# Side-chain substitutions in a minibinder against a Vibrio ishigakensis cytoskeletal protein

The starting design is a 66-residue minibinder that rests a helix and neighbouring strands against loops of its target, a polymer-forming cytoskeletal protein from Vibrio ishigakensis. All structures and binding outcomes described here are computed, not measured.

Target sequence: MVEQGNILGDLIVSDRYELLGMCTGNVIVQRNSVLYLYGIVSKSITLEPGSKAFIQGIVGGDIINNGGHYSITGSVLGNIIEPSEIE

Starting design: MRKLKFKEIKLNLKFSDEEEKKKAKKEFDKLAKELENLMKEDKLKSLKVVPEGPNFIHFFYWYEED

Structure prediction before any mutation:
């Protein structure tokens, strides 16, 4: 039986996605899109403006927040990078 | 002859400092590489990720082995 929801490479979320398996690459959550992570993202998650991520699984890399929202009940093993406030 | 194998791996996610976080990251990277290799060969048949409170996470997976 082939397990559904496994992704070799990057994932682009355009609307709504529930990831129960593994993404071996990076995830980009597009504008106004929603990710529900129950499984694994091996690398980083990038949140575009208006995006949402509900992280109950594991993110091996960083959360790169470019104007989205996230909720972490699982684990993020890298850093959470927020927009710069140089001004 | 292909055999169906099962593996359970438990990661400690309790970080009190950066050293423990780096250790958890190393263990995760090792597991992630193993799973990726299984996926590339179409040998990963089932994967379940089960949190155990705030400190641990369990990985349960079935895979084919030659």
């Amino acid at each position: 039986m082939v397990e559904q929801g496994n992704i070799l490479g990057d994932l682009i979320v355009s609307d709504r996605y529930e990831l129960l398996g593994m993404c071996t690459g990076n995830v980009i959550v597009q504008r106004n899109s929603v990710l529900y992570l129950y499984g694994i993202v091996s690398k980083s998650i990038t949140l575009e403006p208006g995006s949402k991520a509900f992280i109950q699984g594991i993110v091996g890399g960083d959360i790169i927040n470019n104007g989205g929202h996230y909720s972490i009940t699982g684990s993020v093993l890298g850093n959470i990078i927020e927009p710069s406030e140089i001004e | 002859m292909r055999k169906l194998k099962f593996k359970e791996i438990k990661l400690n996610l309790k970080f009190s400092d950066e050293e423990e976080k780096k250790k958890a990251k190393k263990e995760f990277d090792k597991l992630a590489k193993e799973l990726e290799n299984l996926m590339k060969e179409d040998k990963l048949k089932s994967l379940k990720v089960v949190p155990e409170g705030p400190n641990f996470i369990h990985f349960f997976y079935w895979y084919e082995e030659d």

Along the binder's helix, Lys21 and Lys25 hydrogen-bond to the target backbone, Phe28 lies against target Ile40, Ser42, Ile58, Gly60 and Leu77, and Met39 covers target Asn6, Ile7, Leu8, Met22 and Thr24. Binder strand residues Val49, Ile57 and Phe59 meet target Ile40 or Ile58, while loop residues Leu13 and Phe15 reach target Ser75 and Leu77, respectively.

Each trial modifies the running best, initially the starting design. Residues belong to the binder unless marked as the target's.

## Trial 1

The variant with p.Phe28Leu and p.Lys40Phe shows a predicted loss in affinity. Of the broad patch covered by Phe28, leucine retains only target Ile40, whereas Phe40 meets target Leu8 just as lysine does. The smaller side chain at 28 is the likelier cause, although the pairing prevents a firm attribution.

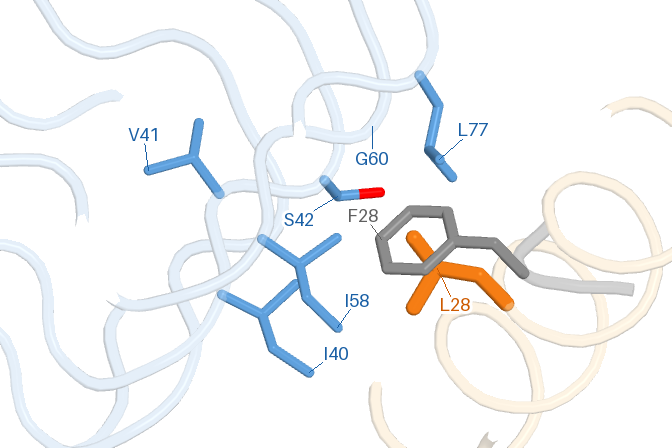
The p.Phe28Leu substitution beside target Ile40, Ile58 and Leu77, with the old side chain gray, the new one orange and target residues blue. Dashes in these pictures mark polar contacts in a single prediction; the discussion ignores those that don't recur across predictions.

## Trial 2

Predicted binding after p.Glu36Asp and p.Met39Lys deteriorates sharply. No reliable bound arrangement emerges, so the new contacts are unknown. Both helix substitutions could contribute: aspartate shortens the side chain that meets target Thr24, and lysine brings charge to methionine's partly hydrophobic site.

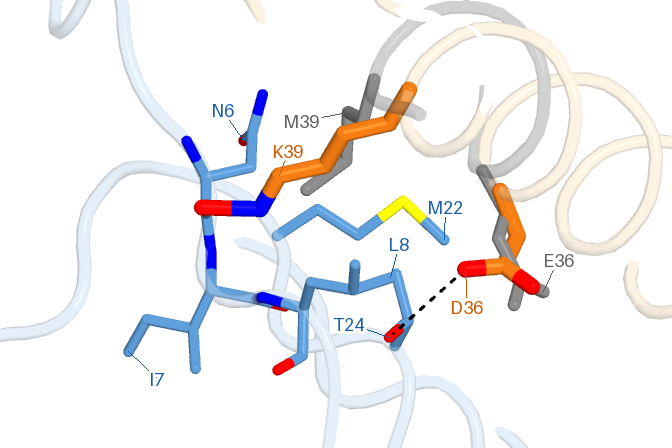
The p.Met39Lys and p.Glu36Asp substitutions near target Leu8, Met22 and Thr24.

## Trial 3

Following p.Phe28Trp and p.Glu36Asp, computed affinity decreases greatly. Again the binder cannot be placed with confidence. Tryptophan may be too bulky for the site around target Ile40 and Ile58, but Asp36 is shared with the previous trial and could explain both results.

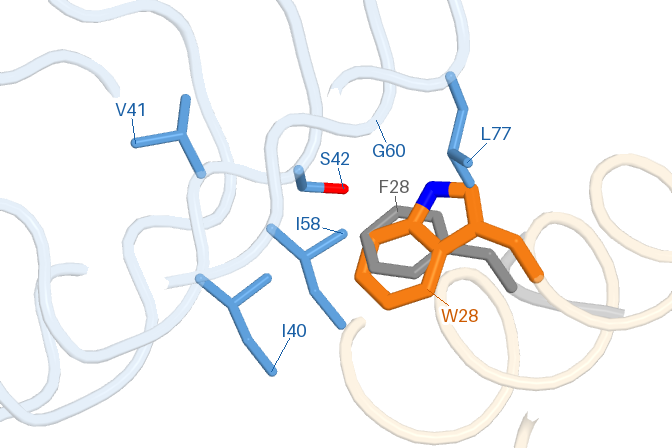
The p.Phe28Trp substitution beside target Ile40, Ser42, Ile58 and Leu77.

## Trial 4

The combination of p.Lys25Met and p.Pro51Ser gives essentially no change in predicted affinity. Met25 cannot make lysine's hydrogen bond to the backbone of target Gly60 and only grazes target Leu77. Strand position 51 remains marginal, brushing target Thr73 instead of Gln56. The Gly60 bond appears dispensable, and the starting design stays.

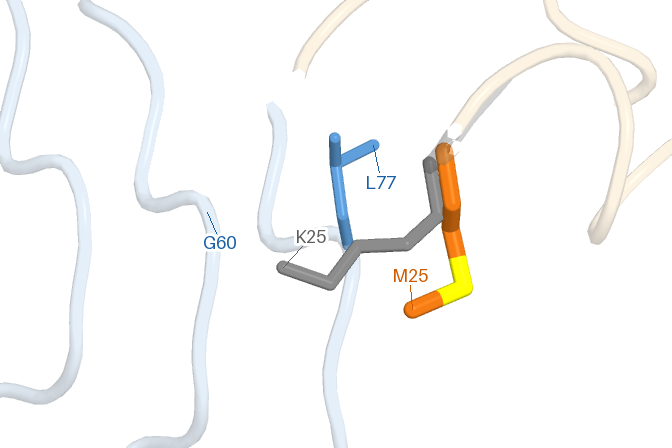
The p.Lys25Met substitution near target Gly60 and Leu77.

## Trial 5

With p.Lys21Arg and p.Ile57Tyr, modelled binding improves. Arg21 still lies against target Leu77, and hydrogen-bonds to its backbone instead of that of target Gly78. Tyr57 keeps isoleucine's contact with target Ile58 while adding packing against target Ser75 and a hydrogen bond to its backbone. Leu13 also exchanges packing on that serine for a backbone hydrogen bond.

A ring tipped with a hydroxyl plausibly suits a hydrophobic surface bordered by polar groups, though either substitution may contribute. Both are carried forward in the new running best.

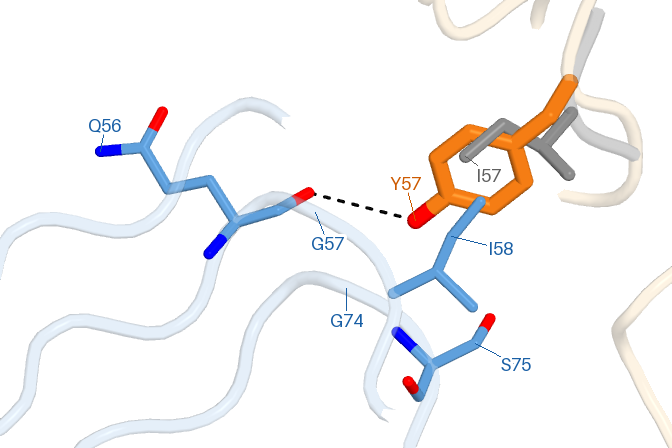
The p.Ile57Tyr substitution beside target Ile58, Gly74 and Ser75.

## Trial 6

Predicted affinity following p.Glu36Val and p.Leu47Phe decreases relative to the running best. Val36 preserves contact with target Thr24, and Phe47 settles against target Gly21 and Ile40, which leucine only skims in the running best. Met39 loses target Ile7, but the contacts offer no clear explanation.

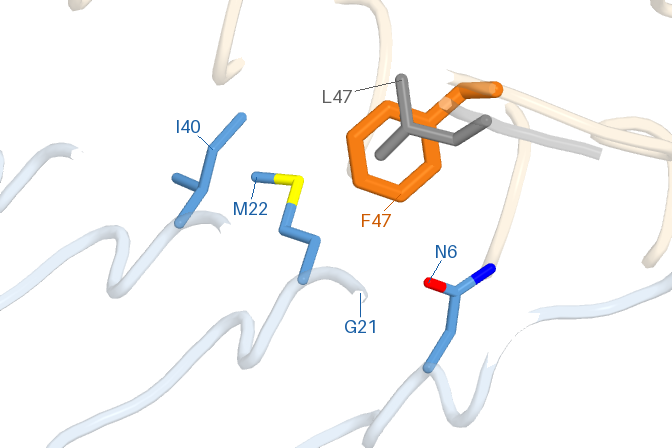
The p.Leu47Phe substitution near target Asn6, Gly21, Met22 and Ile40.

## Trial 7

The variant carrying p.Leu13Asp and p.Glu36Asn shows a large predicted loss in affinity. Asn36 still meets target Thr24, but Asp13 gives up leucine's packing on target Ile58 and its backbone bond to target Ser75. Phe15 and Arg21 both release target Leu77, although Leu11 moves in. Charge beside this hydrophobic patch probably unsettles the loop.

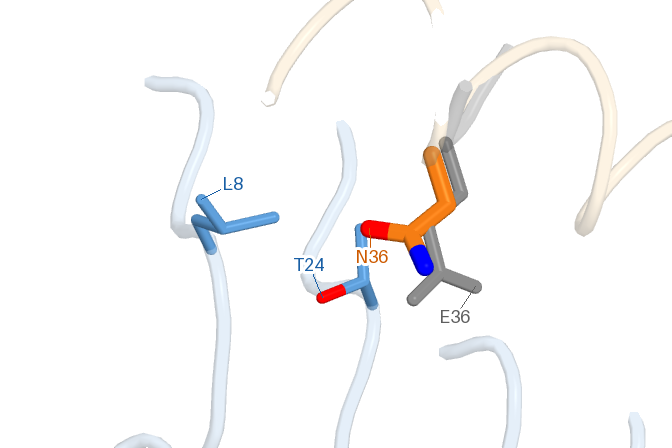
The p.Glu36Asn substitution near target Leu8 and Thr24.

## Trial 8

Computed binding after p.Met39Ser and p.Tyr57Gln deteriorates markedly. Of methionine's partners, the small, polar Ser39 keeps only target Leu8. Gln57 scarcely reaches target Ile58 and loses tyrosine's contacts with target Ser75. Two separate regions lose packing, and their shares cannot be distinguished.

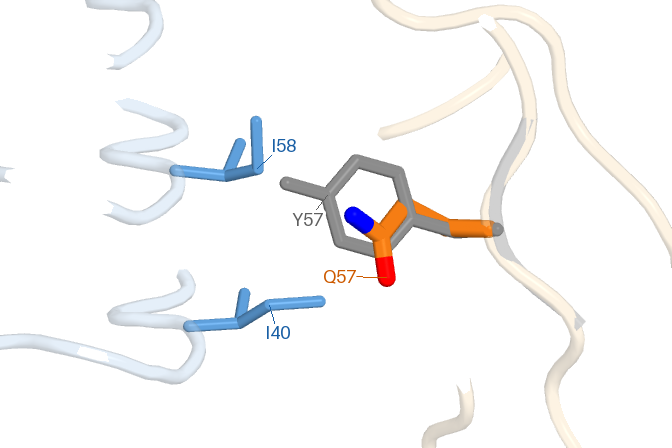
The p.Tyr57Gln substitution near target Ile40 and Ile58, with the old binder superimposed on the new pose.

## Trial 9

Following p.Leu13Lys and p.Leu47Ile, expected affinity decreases. Lys13 leaves target Ile58 and Ser75 to contact target Thr73 and hydrogen-bond to its backbone, while Tyr57 loses its bond to target Ser75. Ile47 exchanges leucine's light contacts for packing on target Gly21. Together with trial 7, this suggests that either charge suits position 13 poorly.

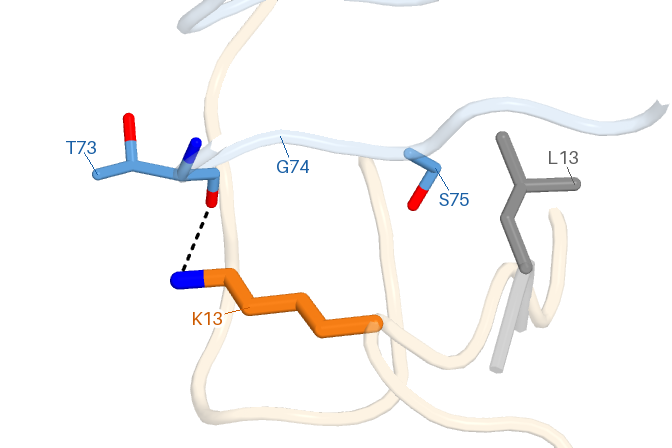
The p.Leu13Lys substitution near target Thr73, Gly74 and Ser75, with the old binder superimposed on the new pose.

## Trial 10

The pair p.Met1Gly and p.Phe56Val gives a predicted gain in affinity. Neither the terminal residue nor strand position 56 contacts the target consistently, before or after, so any effect is presumably indirect. Leu47 gains a backbone hydrogen bond to target Gln4, and Asn55 bonds to target Ser75. Leu13 trades its bond to that serine for packing, and Met39 loses target Met22. These shifts do not establish a cause. Both substitutions enter the running best.

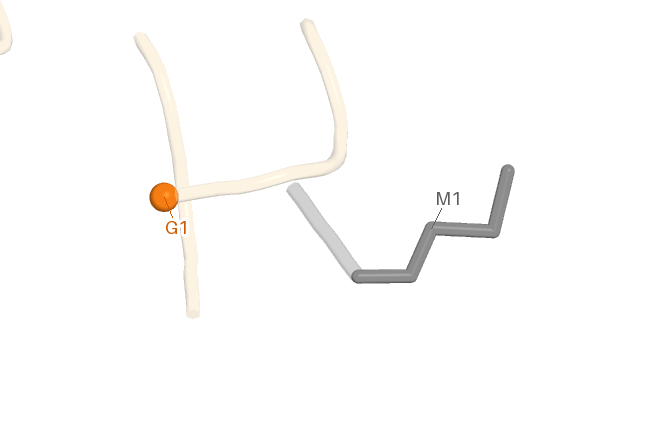
The p.Met1Gly substitution, with the old binder superimposed on the new pose and no target residue close enough to draw.

## Trial 11

Modelled binding after p.Lys5Arg and p.Glu41Leu remains comparable. Position 5, in the first strand, and position 41, in the helix, have no lasting target contact in either form. The bond from Leu47 to target Gln4 disappears without evident cost, and the running best is unchanged.

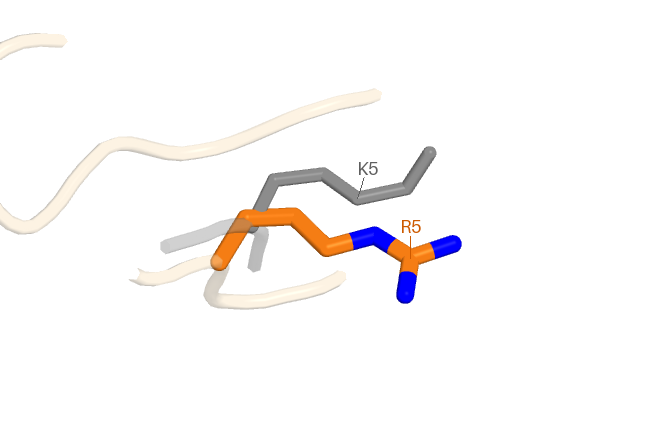
The p.Lys5Arg substitution, with no target residue close enough to draw.

## Trial 12

With p.Glu41Leu and p.Lys45Val, predicted affinity is maintained. Leu41 again stays off the target, and Val45 gives up lysine's glancing contacts with target Glu3 and Gln4. These peripheral contacts seem to matter little, and neither substitution is kept.

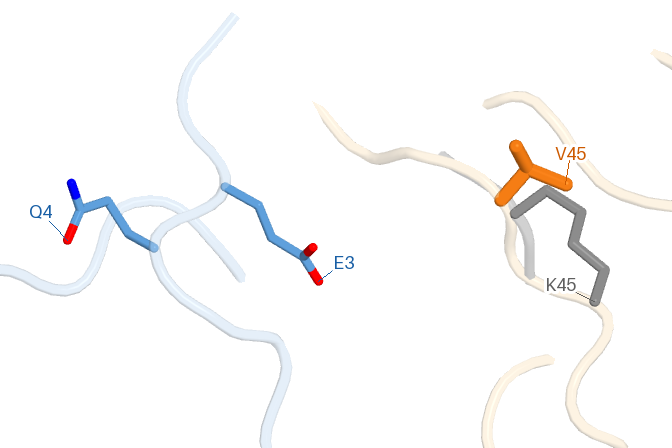
The p.Lys45Val substitution near target Glu3 and Gln4.

## Trial 13

The variant with p.Asp42Gly and p.Lys43Arg shows no appreciable change in computed affinity. Neither the old nor the new loop residues engage the target steadily. As in trials 11 and 12, the bond to target Gln4 is lost, suggesting that it contributes little. The running best stands.

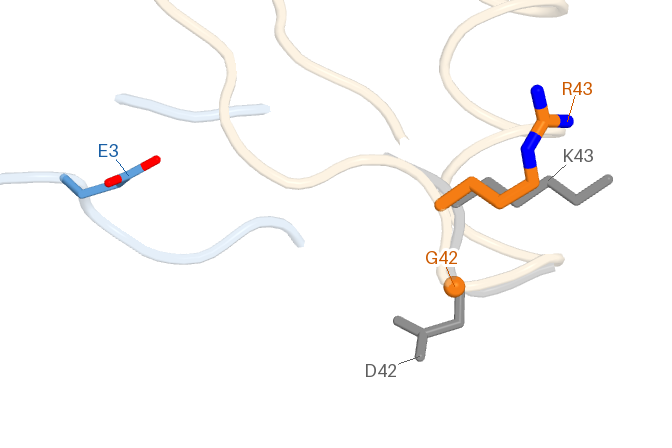
The p.Asp42Gly and p.Lys43Arg substitutions near target Glu3.

## Trial 14

Predicted binding after p.Leu35Met and p.Met39Gln deteriorates greatly. Met35 preserves the helix's contact with target Met22. Gln39 keeps target Asn6 and Leu8 and hydrogen-bonds to the backbone of target Ile7, but no longer packs against that residue or target Thr24. The new bond probably cannot repay the cost of putting a polar amide in methionine's place.

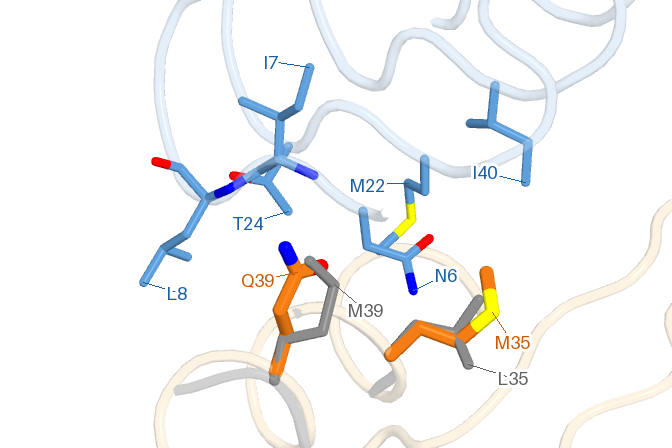
The p.Met39Gln and p.Leu35Met substitutions beside target Asn6, Ile7, Leu8, Met22 and Thr24.

## Trial 15

Following p.Lys25Tyr and p.Met39Ile, modelled affinity is maintained. Tyr25 replaces the bond to target Gly60 with packing on target Leu77, from which Leu13 and Arg21 withdraw their packing. Ile39 keeps target Asn6 and Leu8, exchanging target Ile7 and Thr24 for Met22. Hydrophobic character may therefore matter more than exact shape at 39, unless Tyr25 offsets a loss. Neither substitution is retained.

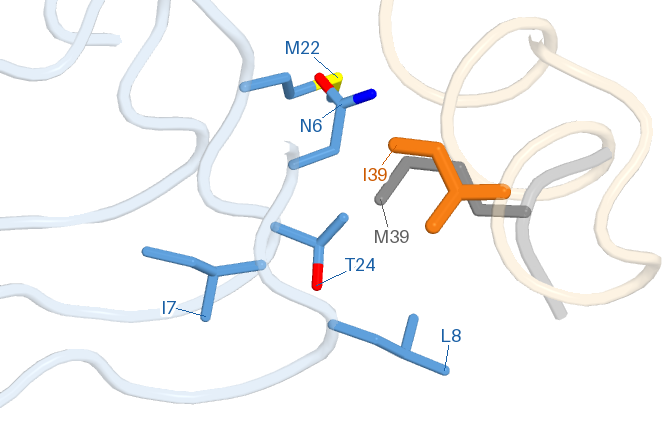
The p.Met39Ile substitution beside target Asn6, Leu8 and Met22.

## Trial 16

The combination of p.Leu47Val and p.Tyr57Val gives a large predicted loss in affinity. Val47 loses target Gln4 and Met22 and only brushes target Leu20 and Ile40. Val57 retains target Ile58 but none of tyrosine's interactions with target Ser75, which Leu13 and Asn55 also release. The shorter side chains probably leave both sites underfilled.

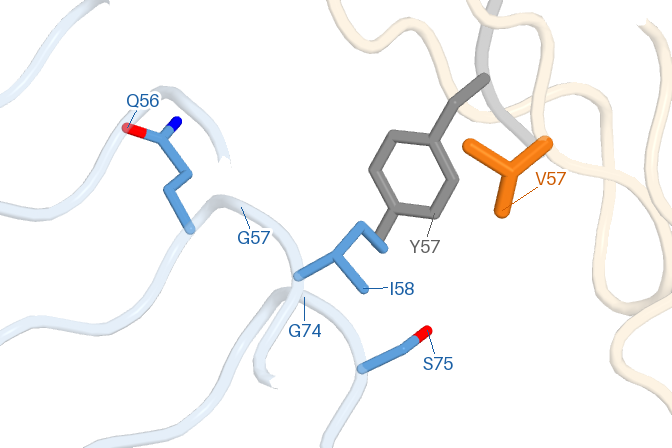
The p.Tyr57Val substitution near target Ile58, Gly74 and Ser75.

## Trial 17

With p.Phe15Asn and p.Leu35Pro, computed binding deteriorates. Asn15 exchanges aromatic packing on target Leu77 for a hydrogen bond to the backbone of target Val76. Pro35 keeps only faint contact with target Met22 and may distort the helix. Additional hydrogen bonds from Arg21 and Glu36 apparently fail to compensate.

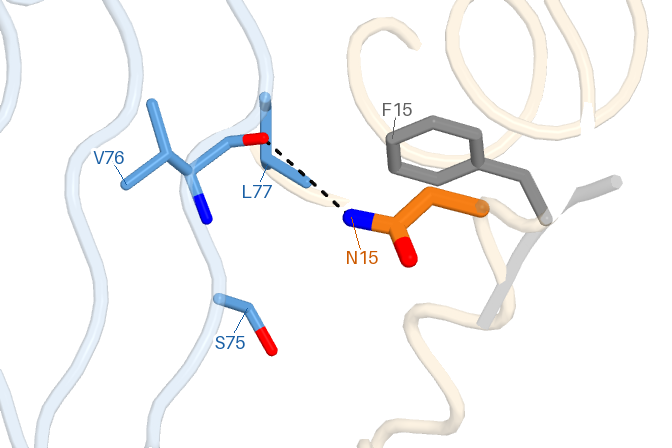
The p.Phe15Asn substitution near target Ser75, Val76 and Leu77.

## Trial 18

Predicted affinity following p.Ala32Gly and p.Met39Lys decreases steeply. Gly32 loses alanine's slight contact with target Met22 and may loosen the helix. Lys39 retains only target Leu8, while Glu36 leaves target Thr24 for a salt bridge with target Lys43. As in trial 2, charge at 39 is a plausible cause, though it is never tested alone.

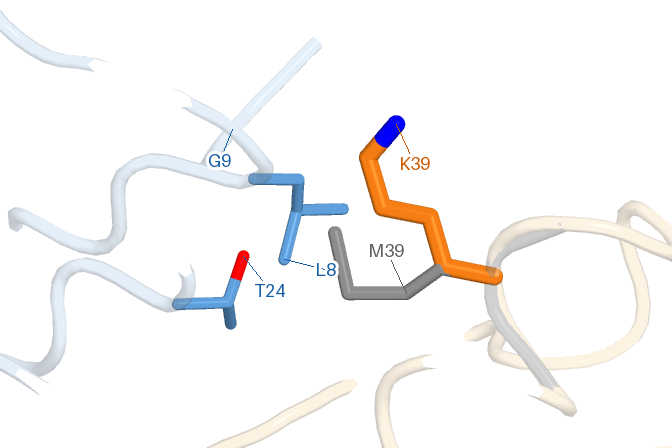
The p.Met39Lys substitution near target Leu8, Gly9 and Thr24, with the old binder superimposed on the new pose.

## The final design and the target's preferences

The best design overall comes from trial 10 and carries p.Met1Gly, p.Lys21Arg, p.Phe56Val and p.Ile57Tyr. It is predicted to bind far better than the starting design, with a confidently modelled interface.

Final design: GRKLKFKEIKLNLKFSDEEERKKAKKEFDKLAKELENLMKEDKLKSLKVVPEGPNVYHFFYWYEED

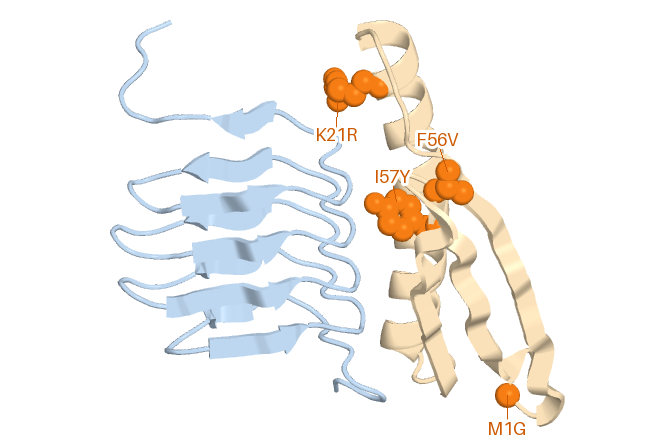
The final complex, with the target pale blue, the binder pale orange and the side chains that differ from the start as orange spheres.

Because substitutions come in pairs, individual preferences remain inferences. The predictions favor hydrophobic coverage of target Ile40, Ile58 and Leu77, centred on phenylalanine at 28 and supported by Leu13, Phe15, Val49 and Phe59. They favor tyrosine at 57, which joins packing on target Ile58 to hydrogen bonding with target Ser75, alongside Arg21 at target Leu77. Against target Asn6 and Leu8, position 39 does best with a sizeable nonpolar side chain, methionine or possibly isoleucine.

The predictions also favor keeping Leu35, Glu36 and Leu47, since every variant replacing them fares worse. Position 25 and the peripheral positions 5, 41 to 43, 45 and 51 appear more tolerant. On this evidence, a design should avoid charge at 13, polar or charged residues at 39, resizing the ring at 28, shortening 57, introducing proline or glycine within the helix, and giving up hydrophobic packing for an isolated hydrogen bond.